# Reading a Lysozyme Binder, One Change at a Time

The surface to picture is a shallow, mostly helical face of the target, a lysozyme from Pseudomonadota. Lysozymes cut the sugar chains of bacterial cell walls. Small nonpolar residues line much of this face: V109, A112, V134, A139, A141, A142 and L145. Charge sits around them, with D6, R13, R128 and R135, and a loop containing Y150 and P153 runs along one side.

Target sequence: MKVSEDGRALIRRFEGLALRAYQDAAGVWTIGYGHTGEAARQGSSLGEADAEALLRSDLARFEEGVAERLLVPVDQNQFDALVSLAFNIGLAAFGRSTALRRLNAGDVVGAASAMTWWNKATVAGRKRTLPGLVRRRAAEAALFLSGPDYQLPVVATQSGSSCTSRSKVRKS

The binder is a 70-residue minibinder. Its helix 3 lies over the nonpolar strip, its helix 4 runs past R13 and R135, and the loop between them reaches R128 and T129. Every structure and every binding outcome described here comes from a computer model, not from a laboratory measurement.

Starting design, the first baseline: MTEEEKEEKELEEFKKEPPKLFKKAKKKGISDKLAFAMYVVLKSMEENLEEGDDYDGFEFDFETFLEFLR

A model of the two together, with the target as the first chain:
């Protein structure tokens, strides 16, 4: 399964575009849409088309890694949102996340909630909620919940699906 | 009572005294199920704040949520 154009657009919006390599707050060389590989060297630059090509190349690993960890079917919007999250937090963190565990248990709203918890960093020795990550997580959760099961007005939930039990919706 | 019946009952109880944000979503044509899911997610984010955080952008993140719906 591959990220759609809508999913790539969401990732581009939140990663931002750097046409010249720079060091992030942690001193990591970065270029394009969050790329930290060989092209991200001091003095490097690239055009926007090359940044897009790097993004597509970088996403391949996350597309594969997310797909390998899924035990339930997902729609395109859900896949896009999950790859966007994994791209930002890393596949290792994604693989151990409560969001993935809940999704694999059929708890869609609980998974969306747990996705939004990834909004903190250590700042001056303290764990702090970052407004920019809060906004990104909200966007990813919205995309994740945009499937047909949630767009139908007053229509009953999926009948016969015990995995969509709301008992786990509120918190981990 | 079935699990589906319990879920429907909880949504109906929620709708008896709906939060302002649920009403705002309903005015935009959002289904009851999606509006409830949005509320649950945003409350979960609010409950997940660190001690000492000063976060008052909850309504702004609701508008962000609406912006990214399909």
């Amino acid at each position: 399964m591959k990220v759609s154009e809508d999913g790539r657009a969401l990732i581009r919006r939140f990663e931002g575009l750097a046409l010249r390599a720079y060091q992030d707050a942690a001193g990591v060389w970065t270029i394009g849409y969050g790329h930290t590989g060989e092209a991200a060297r001091q003095g490097s630059s690239l055009g926007e088309a090359d940044a897009e090509a790097l993004l597509r190349s970088d996403l391949a690993r996350f597309e594969e890694g997310v797909a390998e960890r899924l035990l339930v079917p997902v729609d395109q919007n859900q896949f896009d949102a999950l790859v966007s999250l994994a791209f930002n937090i890393g596949l290792a963190a994604f693989g151990r996340s409560t969001a993935l565990r809940r999704l694999n248990a059929g708890d869609v709203v609980g998974a969306a909630s747990a996705m939004t918890w990834w909004n903190k960093a250590t700042v001056a020795g303290r764990k702090r909620t970052l407004p920019g990550l809060v906004r990104r997580r909200a966007a990813e959760a919205a995309l994740f919940l945009s499937g047909p099961d949630y767009q139908l007005p007053v229509v009953a939930t999926q009948s016969g699906s015990s995995c969509t039990s709301r008992s786990k919706v509120r918190k981990s | 009572m079935t699990e589906e019946e319990k879920e429907e009952k909880e949504l109906e109880e929620f709708k008896k005294e709906p939060p302002k944000l649920f009403k705002k979503a309903k005015k935009k044509g959002i289904s009851d199920k999606l509006a409830f899911a949005m509320y649950v997610v945003l409350k979960s984010m609010e409950e997940n704040l660190e001690e000492g955080d000063d976060y008052d952008g909850f309504e702004f993140d609701f508008e962000t949520f609406l912006e990214f719906l399909r």

Each design below adds one change to the baseline of that moment. Try to answer before reading on.

## F65M

F65 sits on the binder's helix 4, against the target's A141, A142 and L145. The change swaps a rigid aromatic ring for a flexible, unbranched chain. Should F65M be considered a gain-of-binding variant?

Result: Yes, a large gain in binding is predicted. M65 rests on A138, A141 and A142, while the binder's L34 picks up L145 and R70 hydrogen-bonds to N77. T64 gives up its hydrogen bond to R135. A likely reason is that a slim, flexible side chain suits a surface of small alanines better than a ring does. F65M is carried forward in the new baseline.

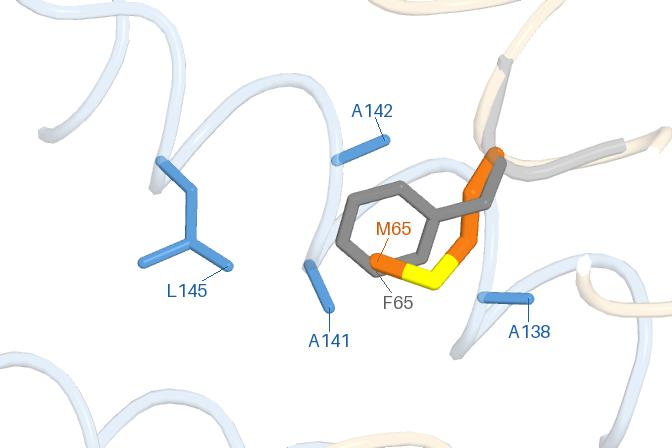
Close-up of F65M, with the old side chain in gray, the new one in orange and target residues A138, A141, A142 and L145 in blue. Only one of the repeated predictions is pictured each time, with dashes for its possible hydrogen bonds; only those that persist from model to model count as bonds in the text.

## L49Q

L49 lies in the loop after helix 3 and makes only light contact with the target's T129. Glutamine is similar in length but polar. Thinking about L49Q for the binder: is it worth it?

Result: Not for binding; no real change is expected. Q49 makes the same light contact with T129, though the binder's Y55 loses its packing on V134. The old side chain contributes so little here that changing its polarity probably has little to disturb. The baseline stays as it was.

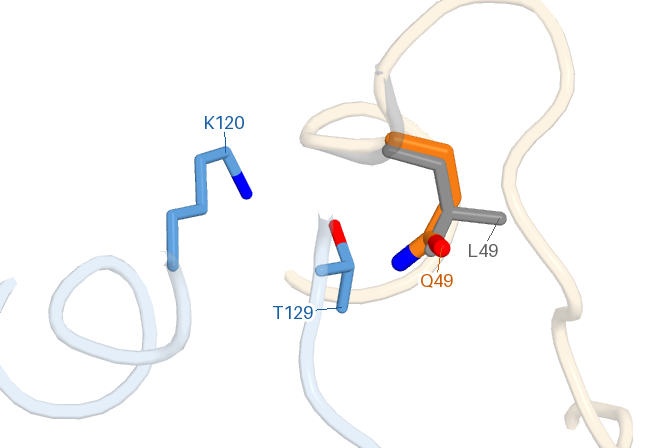
Close-up of L49Q beside target residues K120 and T129.

## K33N

K33, on helix 3, lays its long chain against the target's Y150. Asparagine is shorter and carries no charge. Does the K33N variant bind the target less well than the baseline?

Result: No, it is predicted to bind about as well. The binder shifts, and N33 contacts L152 instead. S31 loses its hydrogen bond to the backbone of Y150, L34 and A37 both leave Y150, and V41 gains S113. Losses outnumber gains, so the contacts alone do not explain the even outcome. The baseline is unchanged.

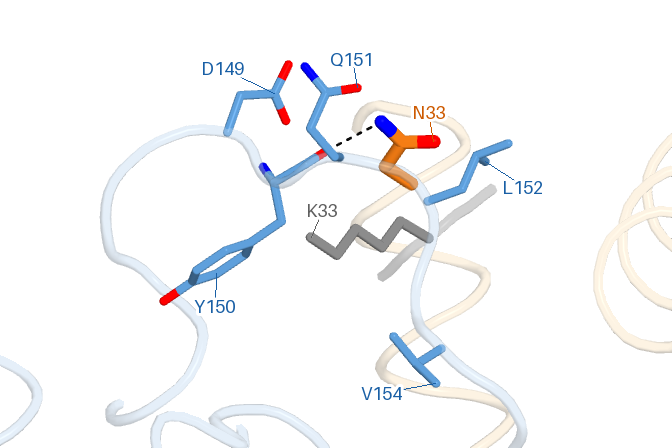
Close-up of K33N with target residues D149, Y150, Q151, L152 and V154.

## V41L

V41 is on helix 3, facing the target's A112. Leucine is just as nonpolar, but larger. Does the V41L variant bind the target more tightly than the baseline does?

Result: No, far less tightly, by prediction. The model cannot place this design on the target with any confidence, so there are no new contacts to interpret. One inference is that the space facing A112 has no room for the extra bulk. The baseline stays.

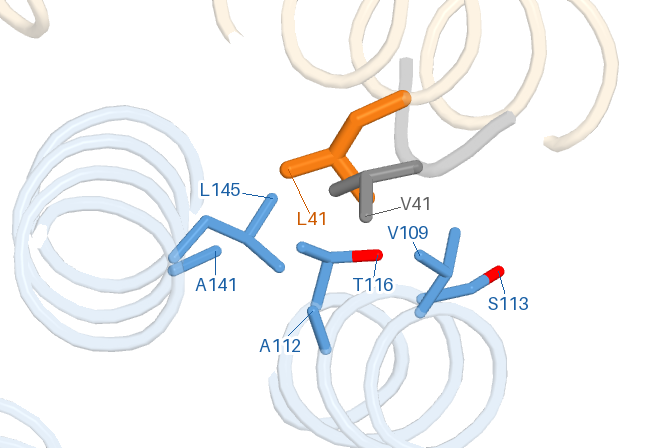
Close-up of V41L with target residues V109, A112, S113, T116, A141 and L145.

## S31Y

S31 sits in the loop leading into helix 3, where its side chain hydrogen-bonds to the backbone of the target's Y150. Tyrosine keeps a hydroxyl group but adds a large ring. Classify S31Y as affinity-enhancing, affinity-reducing or neutral toward the target.

Result: Affinity-reducing, and strongly so, in the model. The binder takes up a different position, and Y31 finds no lasting contact with the target. The missing hydrogen bond is a weak explanation, since K33N loses it too without a predicted penalty. The bulk of the ring is the likelier problem. The baseline is kept.

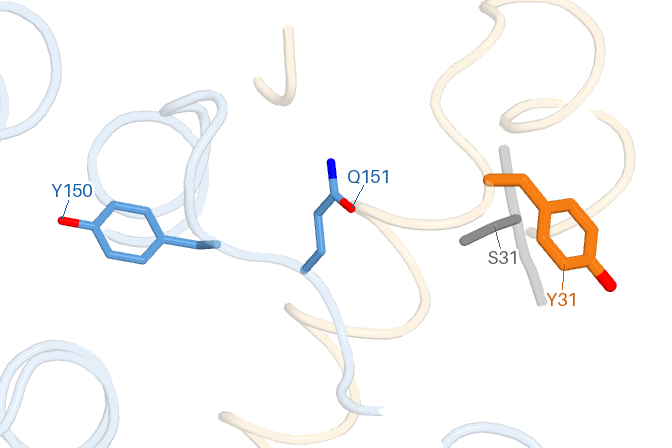
Close-up of S31Y with target residues Y150 and Q151.

## F60E

F60, on helix 4, lays its ring against the target's R135. Glutamate replaces that ring with a negative charge, which on paper should attract an arginine. If you tried F60E in the binder, what outcome for binding would you anticipate?

Result: A decline is predicted. The binder shifts and E60 settles on nothing, while the binder's D56 forms a salt bridge with R135 instead. L34 gains S146 and V41 gains S113, but A37 loses V109, T64 loses A138, and N48 loses its backbone hydrogen bond to K120. Perhaps the ring's broad contact with R135 is worth more than an added charge. The baseline does not move.

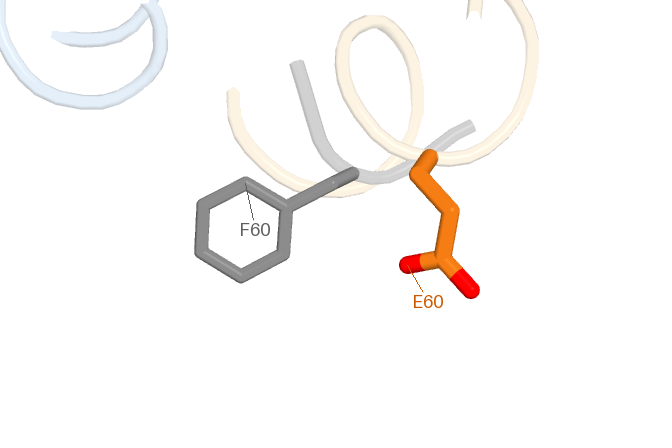
Close-up of F60E, with the old binder laid onto the new pose and no target residue close enough to be drawn.

## L49T

Back to L49 and its faint contact with T129. Threonine is smaller and partly polar. Should L49T be considered a gain-of-binding variant?

Result: No, binding is predicted to be about neutral. T49 has no steady contact with the target, and nothing else of note changes. As with L49Q on this same baseline, the likely reason is that there is little contact here to lose. The baseline remains.

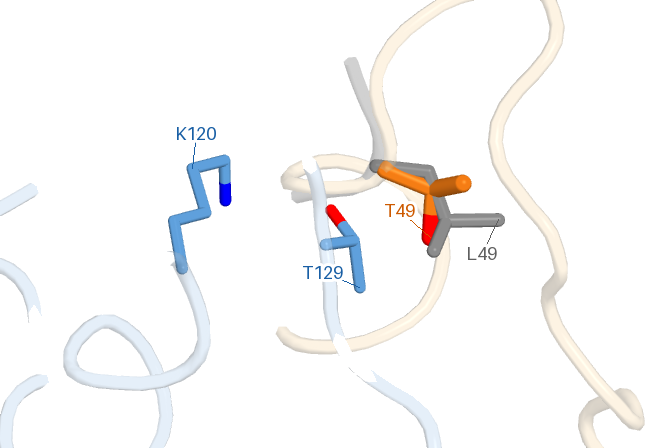
Close-up of L49T with target residues K120 and T129.

## D53E

D53 is a busy loop residue. It forms a salt bridge with the target's R128, hydrogen-bonds to both the backbone and the side chain of T129, and packs against T129 as well. Glutamate keeps the charge on a longer arm. Is D53E worth it for the binder?

Result: Not for binding; about the same strength is expected. E53 keeps its bonds to T129 but loses the salt bridge, while the binder's E50 now rests against R128. Y55 loses V134, T64 loses A138, and R70 loses its hydrogen bond to N77. The preserved contacts with T129 may be what holds binding level. The baseline stands.

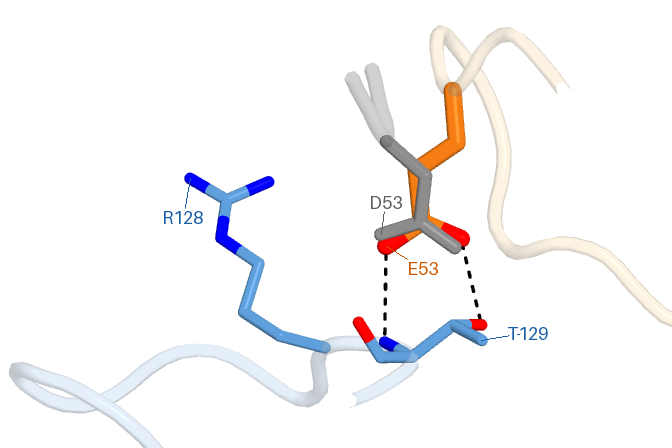
Close-up of D53E with target residues R128 and T129.

## L34V

L34, on helix 3, touches both L145 and Y150 of the target. Valine is also nonpolar, but shorter. Does the L34V variant bind the target less well than the baseline?

Result: Yes, far less well, by prediction. V34 keeps Y150 but loses L145, and the binder shifts. S31 drops its hydrogen bond to the backbone of Y150, and T64 leaves A138 and A139. V41 gains S113 and D54 gains P131. The shorter side chain probably cannot reach L145. The baseline is retained.

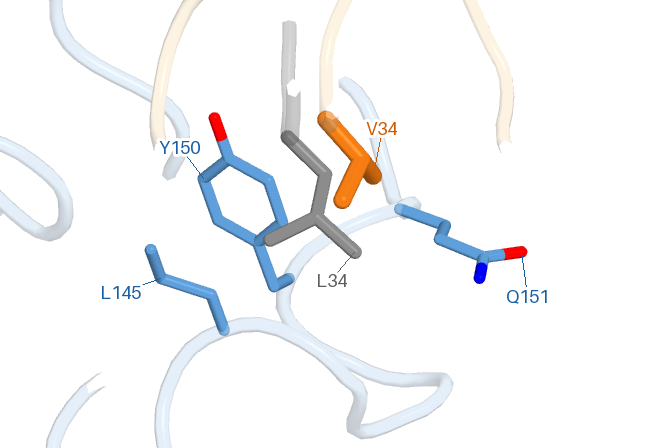
Close-up of L34V with target residues L145, Y150 and Q151.

## M45D

M45, on helix 3, packs among T116, V134 and A138 of the target. Aspartate is shorter and negatively charged. Does the M45D variant bind the target more tightly than the baseline does?

Result: No, the model expects it to bind far less tightly. It finds no trustworthy placement for this design, so no new contacts can be described. A charge set in a largely nonpolar patch is the plausible cause. The baseline is still the F65M design.

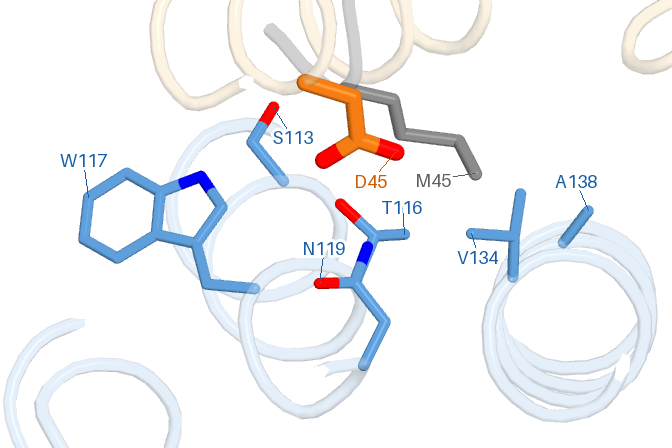
Close-up of M45D, laid onto the earlier design's pose, with target residues S113, T116, W117, N119, V134 and A138.

## L69A

L69 lies near the binder's end, just past helix 4, and packs on the target's A142. Alanine removes most of that side chain. Classify L69A as affinity-enhancing, affinity-reducing or neutral.

Result: Affinity-enhancing, by prediction. A69 only grazes A142 and S146, but the binder shifts and helix 1 comes into play: E7 packs on L152 and its side chain hydrogen-bonds to that residue's backbone, while E10 reaches V155. In exchange, S31 loses its bond to Y150, L34 leaves Y150 and A37 leaves V109. Trimming the side chain may let the binder settle closer to the target's loop. The baseline now carries both F65M and L69A.

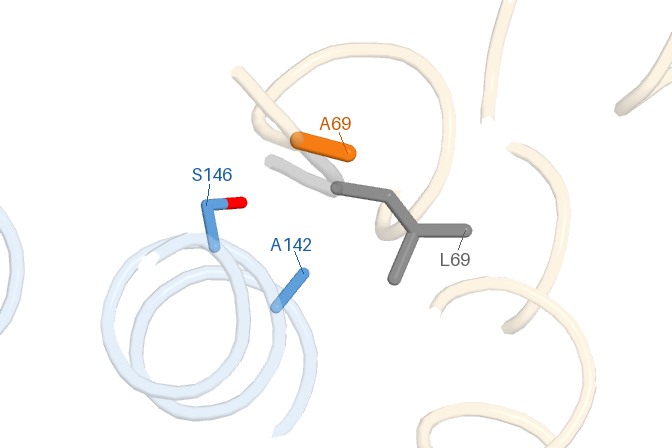
Close-up of L69A with target residues A142 and S146.

## L49Q again, on the new baseline

In the shifted binder, L49 lightly touches the target's N119 and T129. If you tried L49Q here, what outcome for binding would you anticipate?

Result: A decline is predicted, unlike the first time. Q49 does gain a hydrogen bond to T129, S44 gains one to W117, N48 gains a backbone one to K120, and T64 gains A139. But the binder shifts, and E7 loses its bond to L152, M38 loses A142, and D61 loses its salt bridge with R135. The new polar contacts apparently do not repay those losses. The baseline is unchanged.

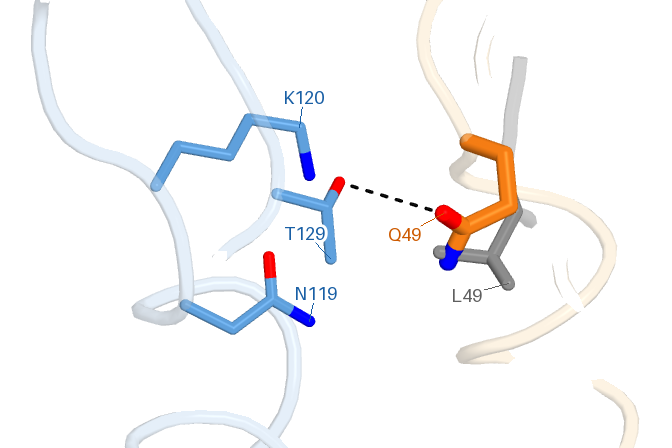
Close-up of L49Q on the later baseline, with target residues N119, K120 and T129.

## E50D

E50, in the same loop, has no steady contact with the target. Aspartate is one carbon shorter with the same charge. Should E50D be considered a gain-of-binding variant?

Result: No, binding is predicted to stay about level. D50 brushes K120, and E10 loses V155. Keeping the negative charge probably keeps the change mild. The baseline holds.

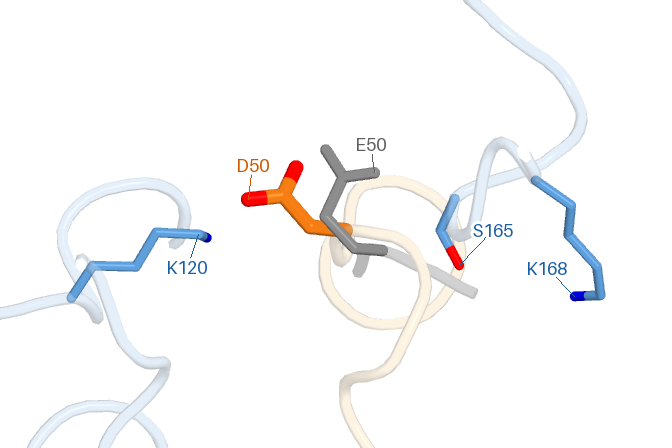
Close-up of E50D with target residues K120, S165 and K168.

## E7I

E7, on helix 1, packs on the target's L152 and hydrogen-bonds to its backbone. Isoleucine cannot make that side-chain bond, but it is nonpolar. Is E7I worth it?

Result: Not for binding; roughly no change is expected. I7 packs on L152 and V154, while E10 loses V155. The added nonpolar contact may offset the lost hydrogen bond. The baseline stays in place.

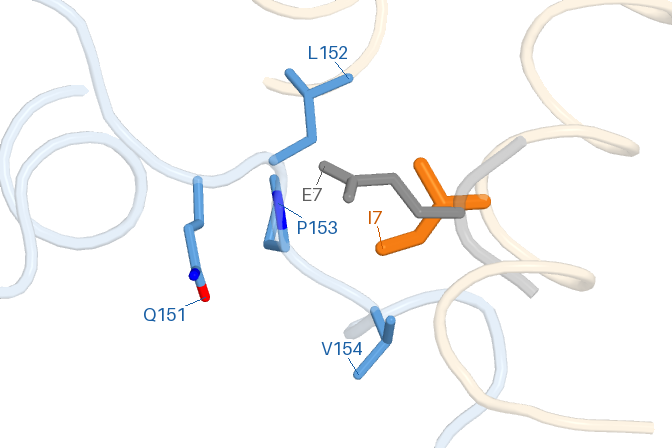
Close-up of E7I with target residues Q151, L152, P153 and V154.

## E50K

E50 again, still without steady contact, but now its charge is reversed. Does the E50K variant bind the target less well than the baseline?

Result: Yes, less well, by prediction. K50 finds no steady contact either, and the binder shifts: E7 loses its bond to L152, E10 loses V155 and K33 loses L152. Repulsion from nearby K120 is a possible cause. The baseline is not replaced.

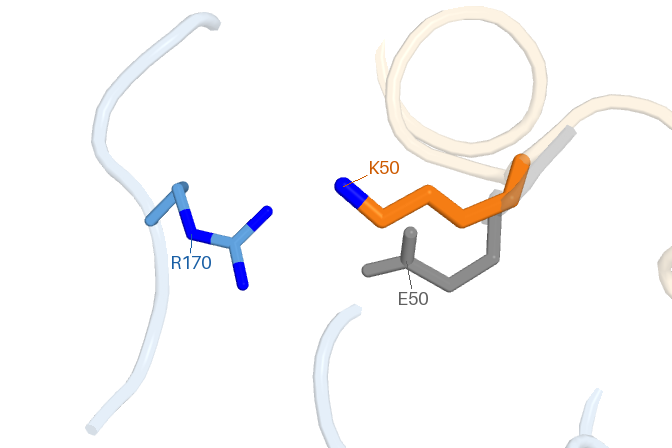
Close-up of E50K, with the old binder laid onto the new pose and target residue R170 drawn.

## The overall best design

The best design is the starting binder with F65M and L69A, predicted to bind far better than the start.

Final design: MTEEEKEEKELEEFKKEPPKLFKKAKKKGISDKLAFAMYVVLKSMEENLEEGDDYDGFEFDFETMLEFAR

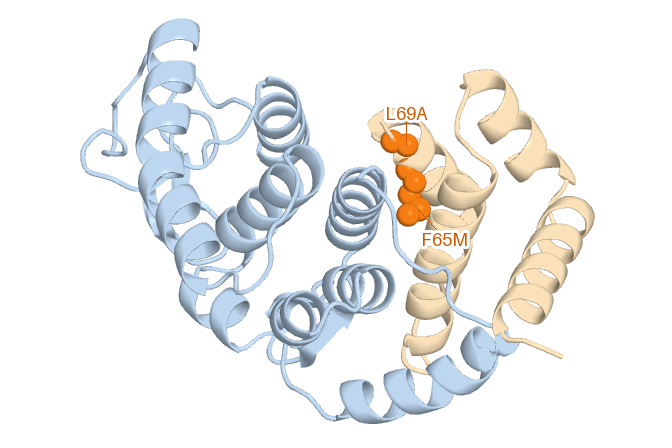
The whole final complex, with the target in pale blue, the binder in pale orange and the side chains that differ from the start as orange spheres.

## What this target wants from a binder

The predictions favor a helix 3 with nonpolar side chains of the right size. Position 34 wants leucine's reach toward L145, position 41 wants valine rather than the larger leucine, and position 45 wants methionine rather than a charge. On helix 4, position 65 favors flexible methionine over phenylalanine against the alanines, and position 60 favors an aromatic ring beside R135 over glutamate.

Around the edges, an acid at position 53 serves T129, and either aspartate or glutamate will do. Position 50 tolerates either acid but not lysine. Position 7 accepts glutamate or isoleucine against L152. Position 69 favors alanine, though the benefit seems to come through a shift of the whole binder. Position 49 depends on context: glutamine is harmless on one baseline and costly on the next.

What to avoid is bulk at positions 31 and 41, a negative charge at position 45, and the belief that one new hydrogen bond must pay for itself. Whether any of these designs truly binds remains to be tested.